# Mutating a nanobody against a cichlid calcium-binding protein

Target, S100 calcium binding protein, beta (neural), from Cichlidae: MMTDLETSMATIIAVFQKYSEREGDKHKLKKGELKDLLHDELPDLMASVNDQAALDSLMESLDTDGDAECNFQEFMAFIATVTVCCHEFFKDEHE

Starting nanobody (VHH), 113 residues: QVQLQESGGGLVQAGGSLRLSCAASGNILDLLHMGWYRQAPGKEREFVAAILIFGPTKYADSVKGRFTISRDNAKNTVYLQMNSLKPEDTAVYYCASGGEEYWGQGTQVTVSS

Predicted complex (target, then binder):
Amino acid sequence: MMTDLETSMATIIAVFQKYSEREGDKHKLKKGELKDLLHDELPDLMASVNDQAALDSLMESLDTDGDAECNFQEFMAFIATVTVCCHEFFKDEHE
Amino acid sequence: QVQLQESGGGLVQAGGSLRLSCAASGNILDLLHMGWYRQAPGKEREFVAAILIFGPTKYADSVKGRFTISRDNAKNTVYLQMNSLKPEDTAVYYCASGGEEYWGQGTQVTVSS
Repeated sequence: MMTDLETSMATIIAVFQKYSEREGDKHKLKKGELKDLLHDELPDLMASVNDQAALDSLMESLDTDGDAECNFQEFMAFIATVTVCCHEFFKDEHE
Repeated sequence: QVQLQESGGGLVQAGGSLRLSCAASGNILDLLHMGWYRQAPGKEREFVAAILIFGPTKYADSVKGRFTISRDNAKNTVYLQMNSLKPEDTAVYYCASGGEEYWGQGTQVTVSS
């Protein structure tokens, strides 16, 4: 049986593949596929990425190897950044 | 780079209300966690309120029940509704993001007795 952490990791991989397998290189997210992923999976965050300039900026920050696409490693770094921010928000203010 | 622009400060009588706005621009990864701080003359800057992009909020004890933080993610704008204002709330109010990494220039709030 998979643990909750193992299940969570498998789910993250499945979500990435759901959108990356649509067109072109099926192992990377194009800008449009990233937009779709955010719209369906992270709607509160997508509200902030509401024009082309905001999407371009996000893609640029994720695209560390400069190929204009988001690979799985870059996607995981994004997920880690958001998760750390959420975790830090819930920490005691006096720590 | 992140840019934060506060507005809505001014002079108000005790018991009155003001609403501050902070228009933000920059990479969304730097705007996930936003908040308000304030600094009265001769005092250290202190936390007022914070909000996470997904909705959760925090408040300093001194403002709970009187101040409400909110955000409009489509506009990348954070608001501070300040009700039942007291002279002790007089300060420069600063918008911050990235867990205190980026700061606006501040807006003056003056509460007269």

The site is a largely helical, hydrophobic surface of the target. Leu42 and the stretch from Asp44 to Asn50 form one side, with Leu58 nearby, and the C-terminal helix from Phe78 to Phe90 forms the other. Residues are numbered sequentially along each chain, without an antibody numbering scheme.

All structures and outcomes here are predictions from a structural model, and none has been verified by experiment. Each design was made from the best one so far, the working design, and compared with it. At the outset this was the starting nanobody, which the model could not place reliably on the target.

## 1. Leu32 to Tyr and Thr57 to Gly

Changing Leu32 to Tyr in CDR1 and Thr57 to Gly in CDR2 gave a design that was inferior by the score. The binding mode was uncertain both before and after, so contacts could not explain the loss. Neither mutation was kept.

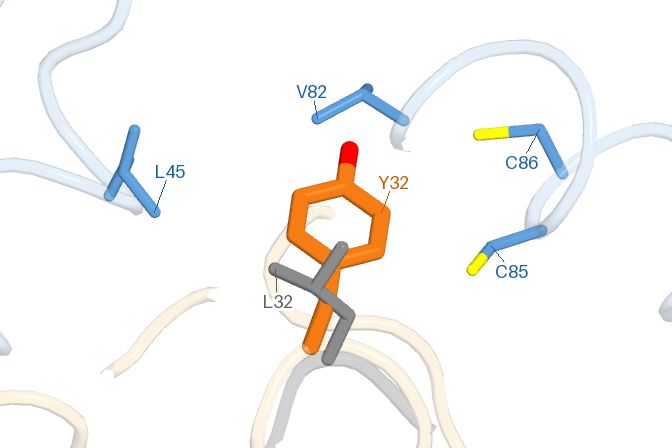
Leu32 to Tyr near Leu45, Val82, Cys85 and Cys86, with the old side chain gray, the new one orange and target residues blue. Here and below, any dashes link polar atoms that lie close in one sampled model; some don't hold up in repeat predictions, and the text doesn't count them.

## 2. His33 to Arg and Glu101 to Ser

His33 to Arg in CDR1, with Glu101 to Ser in CDR3, left the score essentially unchanged. Arg33 lay against the target's Phe89, while Ser101 found no lasting partner. The starting nanobody remained the working design.

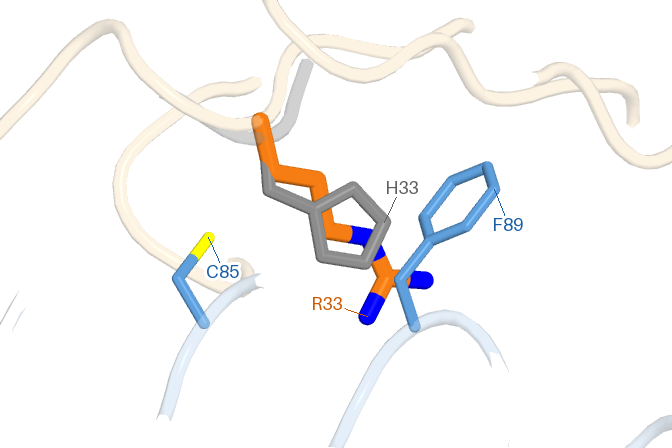
His33 to Arg beside the target's Cys85 and Phe89.

## 3. Leu32 to Ile and Lys58 to Arg

Leu32 to Ile in CDR1 and Lys58 to Arg in CDR2 were together predicted to stabilize the complex. A defined binding mode emerged, with Ile32 nestled among the target's Leu45, Val82 and Cys85, bridging the two sides of the site. Arg58 rested on the target's Phe89 and hydrogen-bonded to its backbone. A branched hydrocarbon suits the first environment and a flat hydrogen-bond donor the second, so either could have helped. Both were carried forward.

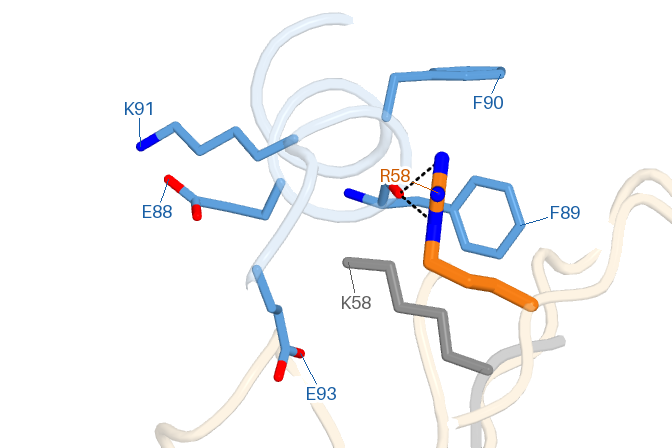
Lys58 to Arg near the target's Glu88, Phe89, Phe90 and Lys91.

## 4. Ala50 to Trp and Thr57 to Arg

Two CDR2 mutations, Ala50 to Trp and Thr57 to Arg, proved inferior by the score. Trp50 met the target's Phe89, as alanine had, and Arg57 only grazed that ring, like threonine before it. The added bulk brought these positions no new partners, but the contacts gave no clear cause for the decline. The pair was dropped.

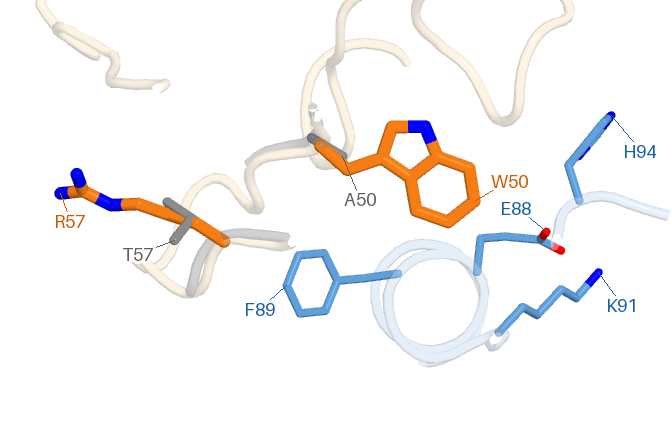
Ala50 to Trp and Thr57 to Arg, with the target's Glu88, Phe89, Lys91 and His94.

## 5. His33 to Leu and Glu101 to Lys

With His33 to Leu in CDR1 and Glu101 to Lys in CDR3, the design was superior by the score. Leu33 kept histidine's partners, the target's Glu88 and Phe89, but offered the aromatic ring a wholly nonpolar surface. Neither Glu101 nor Lys101 made a persistent contact, though lysine might have favored this acidic target from a distance. The two mutations' contributions could not be separated, and both entered the working design.

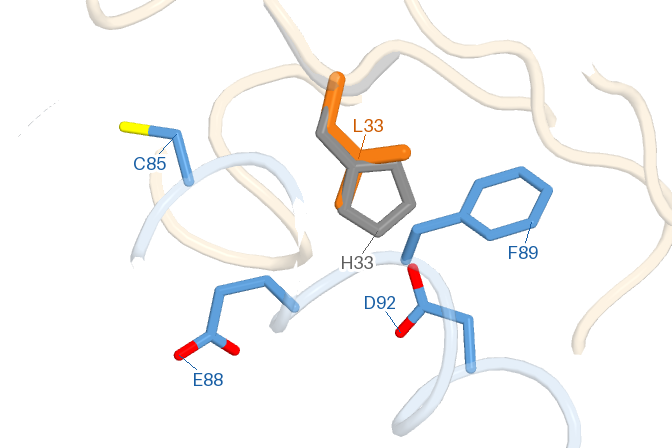
His33 to Leu near the target's Cys85, Glu88 and Phe89.

## 6. Ile53 to Pro and Thr57 to Met

Ile53 to Pro and Thr57 to Met, both in CDR2, were predicted to destabilize the complex severely. Ile53 had covered the target's Asp44 and Leu45, whereas Thr57 had only skimmed Phe89. After the mutations the nanobody could no longer be placed reliably. Proline may have distorted the loop, although methionine could share the blame. Both were discarded.

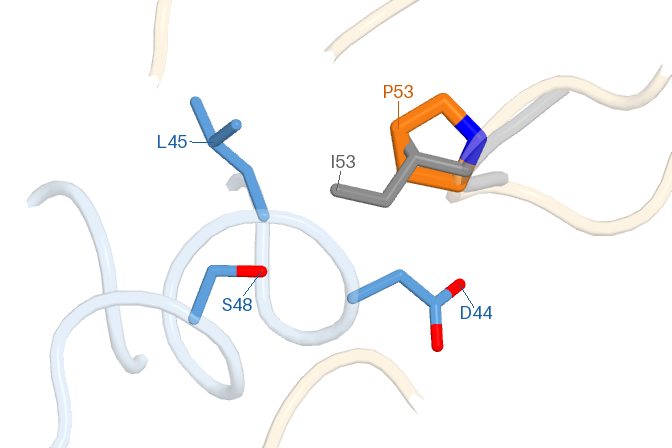
Ile53 to Pro beside the target's Asp44, Leu45 and Ser48.

## 7. Leu29 to Val and Leu33 to Glu

In CDR1, Leu29 to Val combined with Leu33 to Glu was inferior by the score. Leu29 had brushed the target's Phe78, Thr81, Val82 and Cys85, and valine settled more firmly against the first two. The nanobody's Ile28 and Pro56 also gained the target's Leu45 and Phe90, respectively. Glu33, however, retained Phe89 but lost Glu88, and repulsion between the two carboxylates may have outweighed those gains. The working design stood.

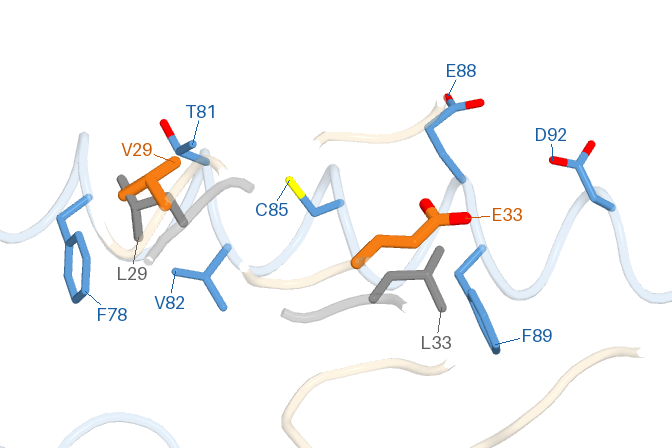
Leu29 to Val and Leu33 to Glu, with the target's Phe78, Thr81, Glu88 and Phe89.

## 8. Leu33 to Asp and Leu52 to Val

The design carrying Leu33 to Asp in CDR1 and Leu52 to Val in CDR2 was far inferior by the score. Both leucines had lain against the target's Phe89, with Leu33 also reaching Glu88 and Leu52 reaching Cys86. Now the binding mode became uncertain. Shortening both side chains probably uncovered the ring, and aspartate again brought an acid toward Glu88. Neither mutation was retained.

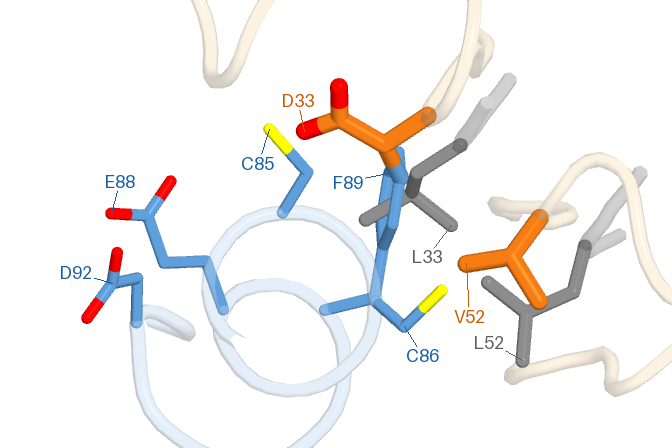
Leu33 to Asp and Leu52 to Val around the target's Cys86, Glu88 and Phe89.

## 9. Ile51 to Thr and Leu52 to Asp

Mutating Ile51 to Thr and Leu52 to Asp in CDR2 was predicted to destabilize the complex greatly. Thr51 lost isoleucine's marginal contact with the target's Phe89, and Asp52 stayed against Cys86 but no longer reached the ring. A carboxylate is costly to bury on a nonpolar surface, making Asp52 the likelier cause. The pair was rejected.

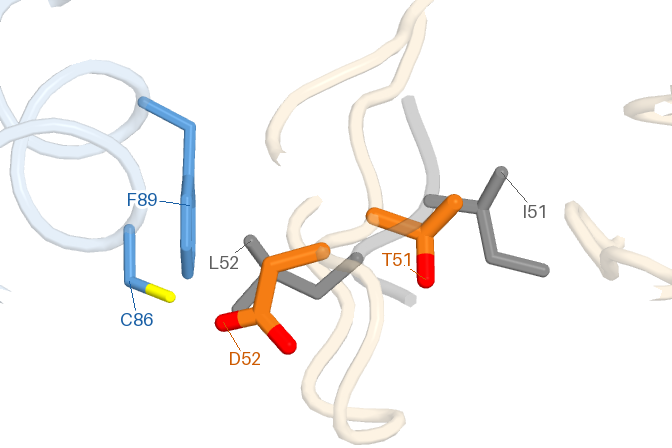
Leu52 to Asp and Ile51 to Thr near the target's Cys86 and Phe89.

## 10. Ala50 to Trp

On its own, Ala50 to Trp in CDR2 was predicted to stabilize the complex. Alanine had reached only the target's Phe89, whereas the indole also spread over Glu88 and His94. The nanobody's Arg58 gained a hydrogen bond to the backbone of the target's Lys91. The contrast with design 4 could reflect the absence of Arg57 or the arrival of Leu33 and Lys101 in between. Trp50 joined the working design.

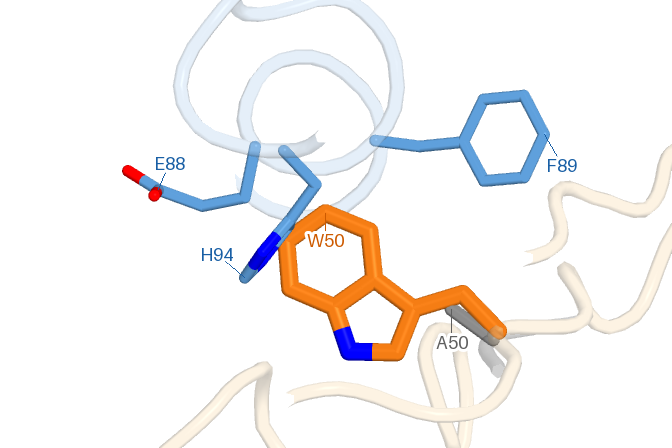
Ala50 to Trp with the target's Glu88, Phe89 and His94.

## 11. Trp50 to Phe and Ile53 to Arg

Trp50 to Phe and Ile53 to Arg in CDR2 made the design far inferior by the score. Tryptophan had spanned the target's Glu88, Phe89 and His94, and isoleucine Asp44 and Leu45, but the mutant had no dependable binding mode. Arginine might seem a natural partner for Asp44, yet it would replace the hydrocarbon covering Leu45 with a long, charged side chain. The smaller ring at 50 could also have mattered. Both mutations were set aside.

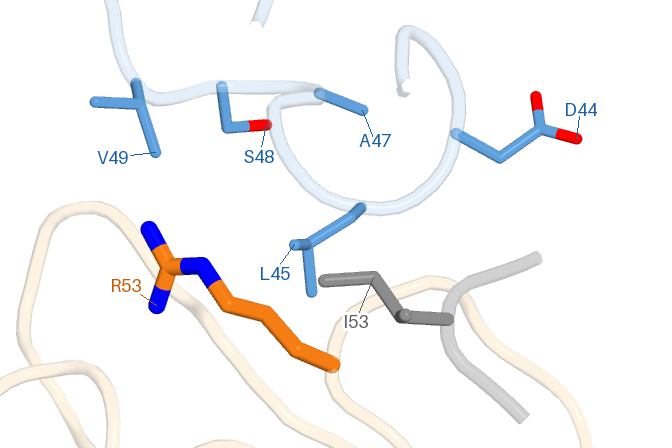
Ile53 to Arg near the target's Asp44, Leu45 and Ser48.

## 12. Leu33 to Arg

Leu33 to Arg in CDR1 was predicted to destabilize the complex sharply. Arginine lay along the target's Glu88 and hydrogen-bonded to its backbone, but gave up Phe89. The nanobody's Trp50, Leu52 and Pro56 lost the target's His94, Phe90 and Phe89, respectively, and its Glu100 came close to the target's like-charged Glu95. Arginine had been tolerated in design 2, when there was no defined interface to spoil. Here one hydrogen bond apparently could not pay for the disrupted packing, and Leu33 stayed.

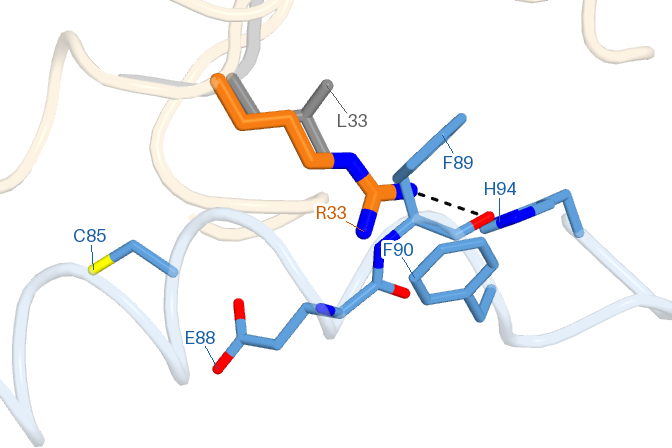
Leu33 to Arg beside the target's Glu88, Phe89, Phe90 and His94.

## 13. Leu29 to Phe and Trp50 to Phe

Leu29 to Phe in CDR1, together with Trp50 to Phe in CDR2, was superior by the score. Where leucine had made only glancing contacts, Phe29 sat against the target's Phe78, Thr81 and Val82, plausibly filling that patch better. Phe50 kept the target's Phe89 while relinquishing Glu88 and His94. Neither mutation was tested alone, but the tolerance of Phe50 pointed to Arg53 as the main problem in design 11. This became the working design.

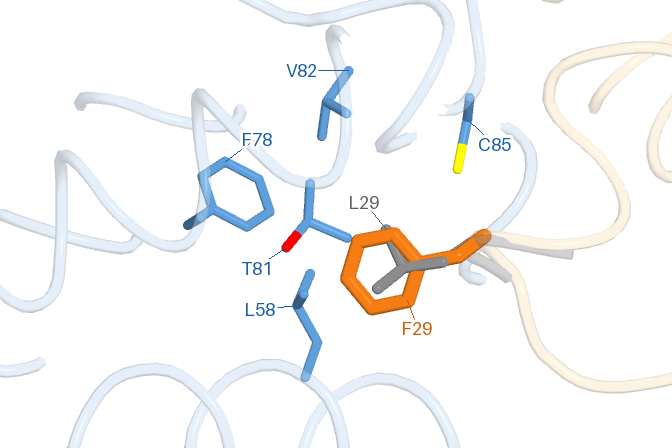
Leu29 to Phe near the target's Phe78, Thr81 and Val82.

## 14. Leu52 to Asn

The single CDR2 mutation Leu52 to Asn was far inferior by the score. Asparagine held on to the target's Cys86 but lost Phe89, as did the nanobody's Phe50. New contacts from Ile32 to the target's Cys86 and from Arg58 to its Phe90 did not compensate. Since a neutral amide fared poorly, as had the designs with aspartate and valine, position 52 seemed to need both leucine's reach and its hydrophobicity. Leucine was kept.

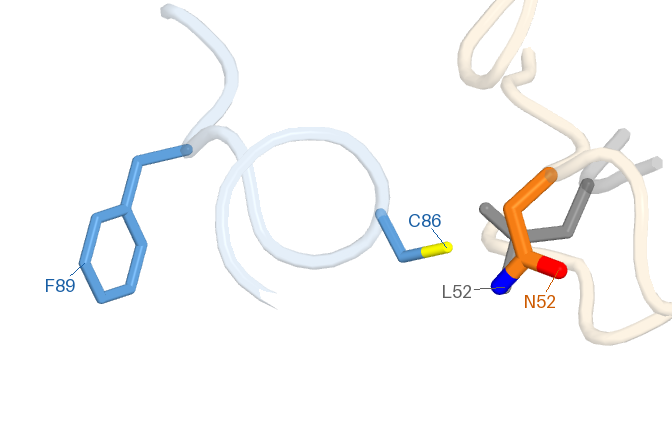
Leu52 to Asn beside the target's Cys86 and Phe89.

## 15. Ile53 to Phe and Phe54 to Gly

Ile53 to Phe and Phe54 to Gly in CDR2 were predicted to destabilize the complex strongly. Phe54 had occupied the space between the target's Leu42, Val82 and Cys86, whereas glycine made only a backbone hydrogen bond with Leu45. The nanobody shifted, and Phe53 traded the target's Asp44 and Leu45 for Met46 and Val49, its backbone hydrogen-bonding to Ser48.

CDR1 moved too. Ile28 left the target's Ser48 for Leu58, Phe29 picked up Ser61 and Leu62, and both Phe29 and Ile32 lost Val82. Removing an aromatic anchor probably drove the shift, though the larger residue at 53 may have contributed. The design was abandoned.

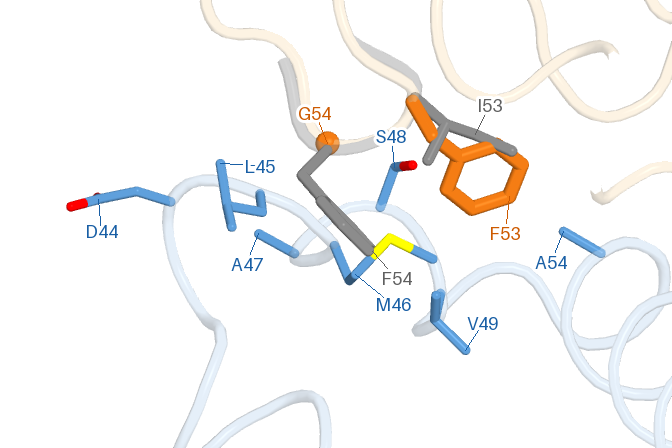
Phe54 to Gly and Ile53 to Phe near the target's Leu45, Met46, Ser48 and Val49, with the old nanobody laid onto the new pose.

## 16. Ile53 to Val and Thr57 to Ser

Trimming Ile53 to Val and Thr57 to Ser in CDR2 was predicted to leave stability about the same. Val53 lost the target's Asp44 but kept Leu45, suggesting that the hydrophobic contact mattered more. Ser57, like threonine, just skimmed the target's Phe89. The nanobody's Ile28 exchanged the target's Ser48 for Leu58, and framework Asn76 lost a hydrogen bond to Ser48. With no net gain, the working design was unchanged.

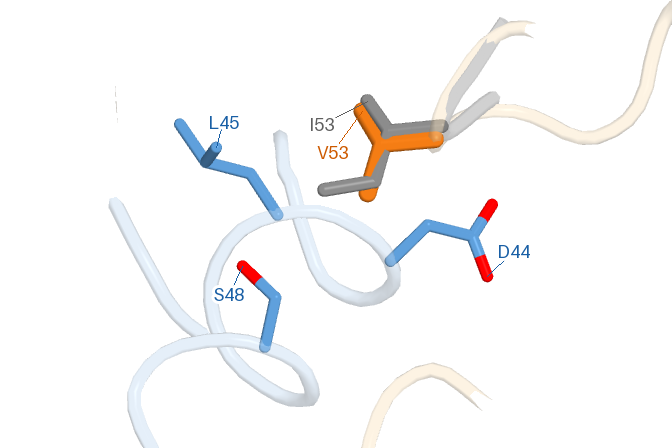
Ile53 to Val beside the target's Asp44, Leu45 and Ser48.

## What this target wants from a binder

Design 13 was the best overall, far superior to the start by the score and with a confidently predicted interface. It carried Phe29, Ile32, Leu33, Phe50, Arg58 and Lys101.

Final nanobody: QVQLQESGGGLVQAGGSLRLSCAASGNIFDLILMGWYRQAPGKEREFVAFILIFGPTRYADSVKGRFTISRDNAKNTVYLQMNSLKPEDTAVYYCASGGEKYWGQGTQVTVSS

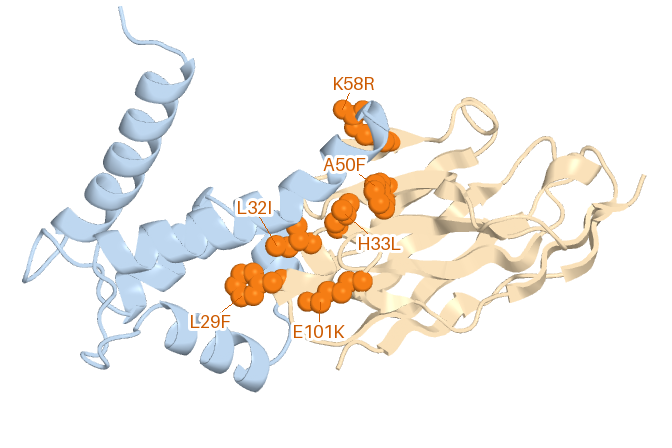
The final complex, with the target pale blue, the nanobody pale orange and side chains that differ from the start as orange spheres.

The predictions favor broad hydrophobic coverage by CDR1 and CDR2. The target's Phe89 is the hub, surrounded by the nanobody's Leu33, Phe50, Leu52, Pro56 and Arg58. Leucine is preferred at 33 and 52, where single mutations gave the clearest evidence, and an aromatic ring at 50.

Across the rest of the site, the model favors Phe29 against the target's Phe78, Thr81 and Val82, and Phe54 against Leu42, Val82 and Cys86. The target's Leu45 takes branched aliphatic side chains: Ile28, Ile32 and either Ile or Val at 53. These preferences are less certain, since they rest on paired mutations or, for Ile28, on contacts alone. Polar contacts come from the untested framework residues Asn73, Ala74 and Asn76, which hydrogen-bond to the target's Asp44 backbone, Ser48 and Asn50.

The predictions argue against charge at 33, polar or shortened side chains at 52, proline or arginine at 53, and removal of the ring at 54. Even beside the target's acidic residues, keeping its nonpolar surface covered appears to matter more than offering an opposite charge.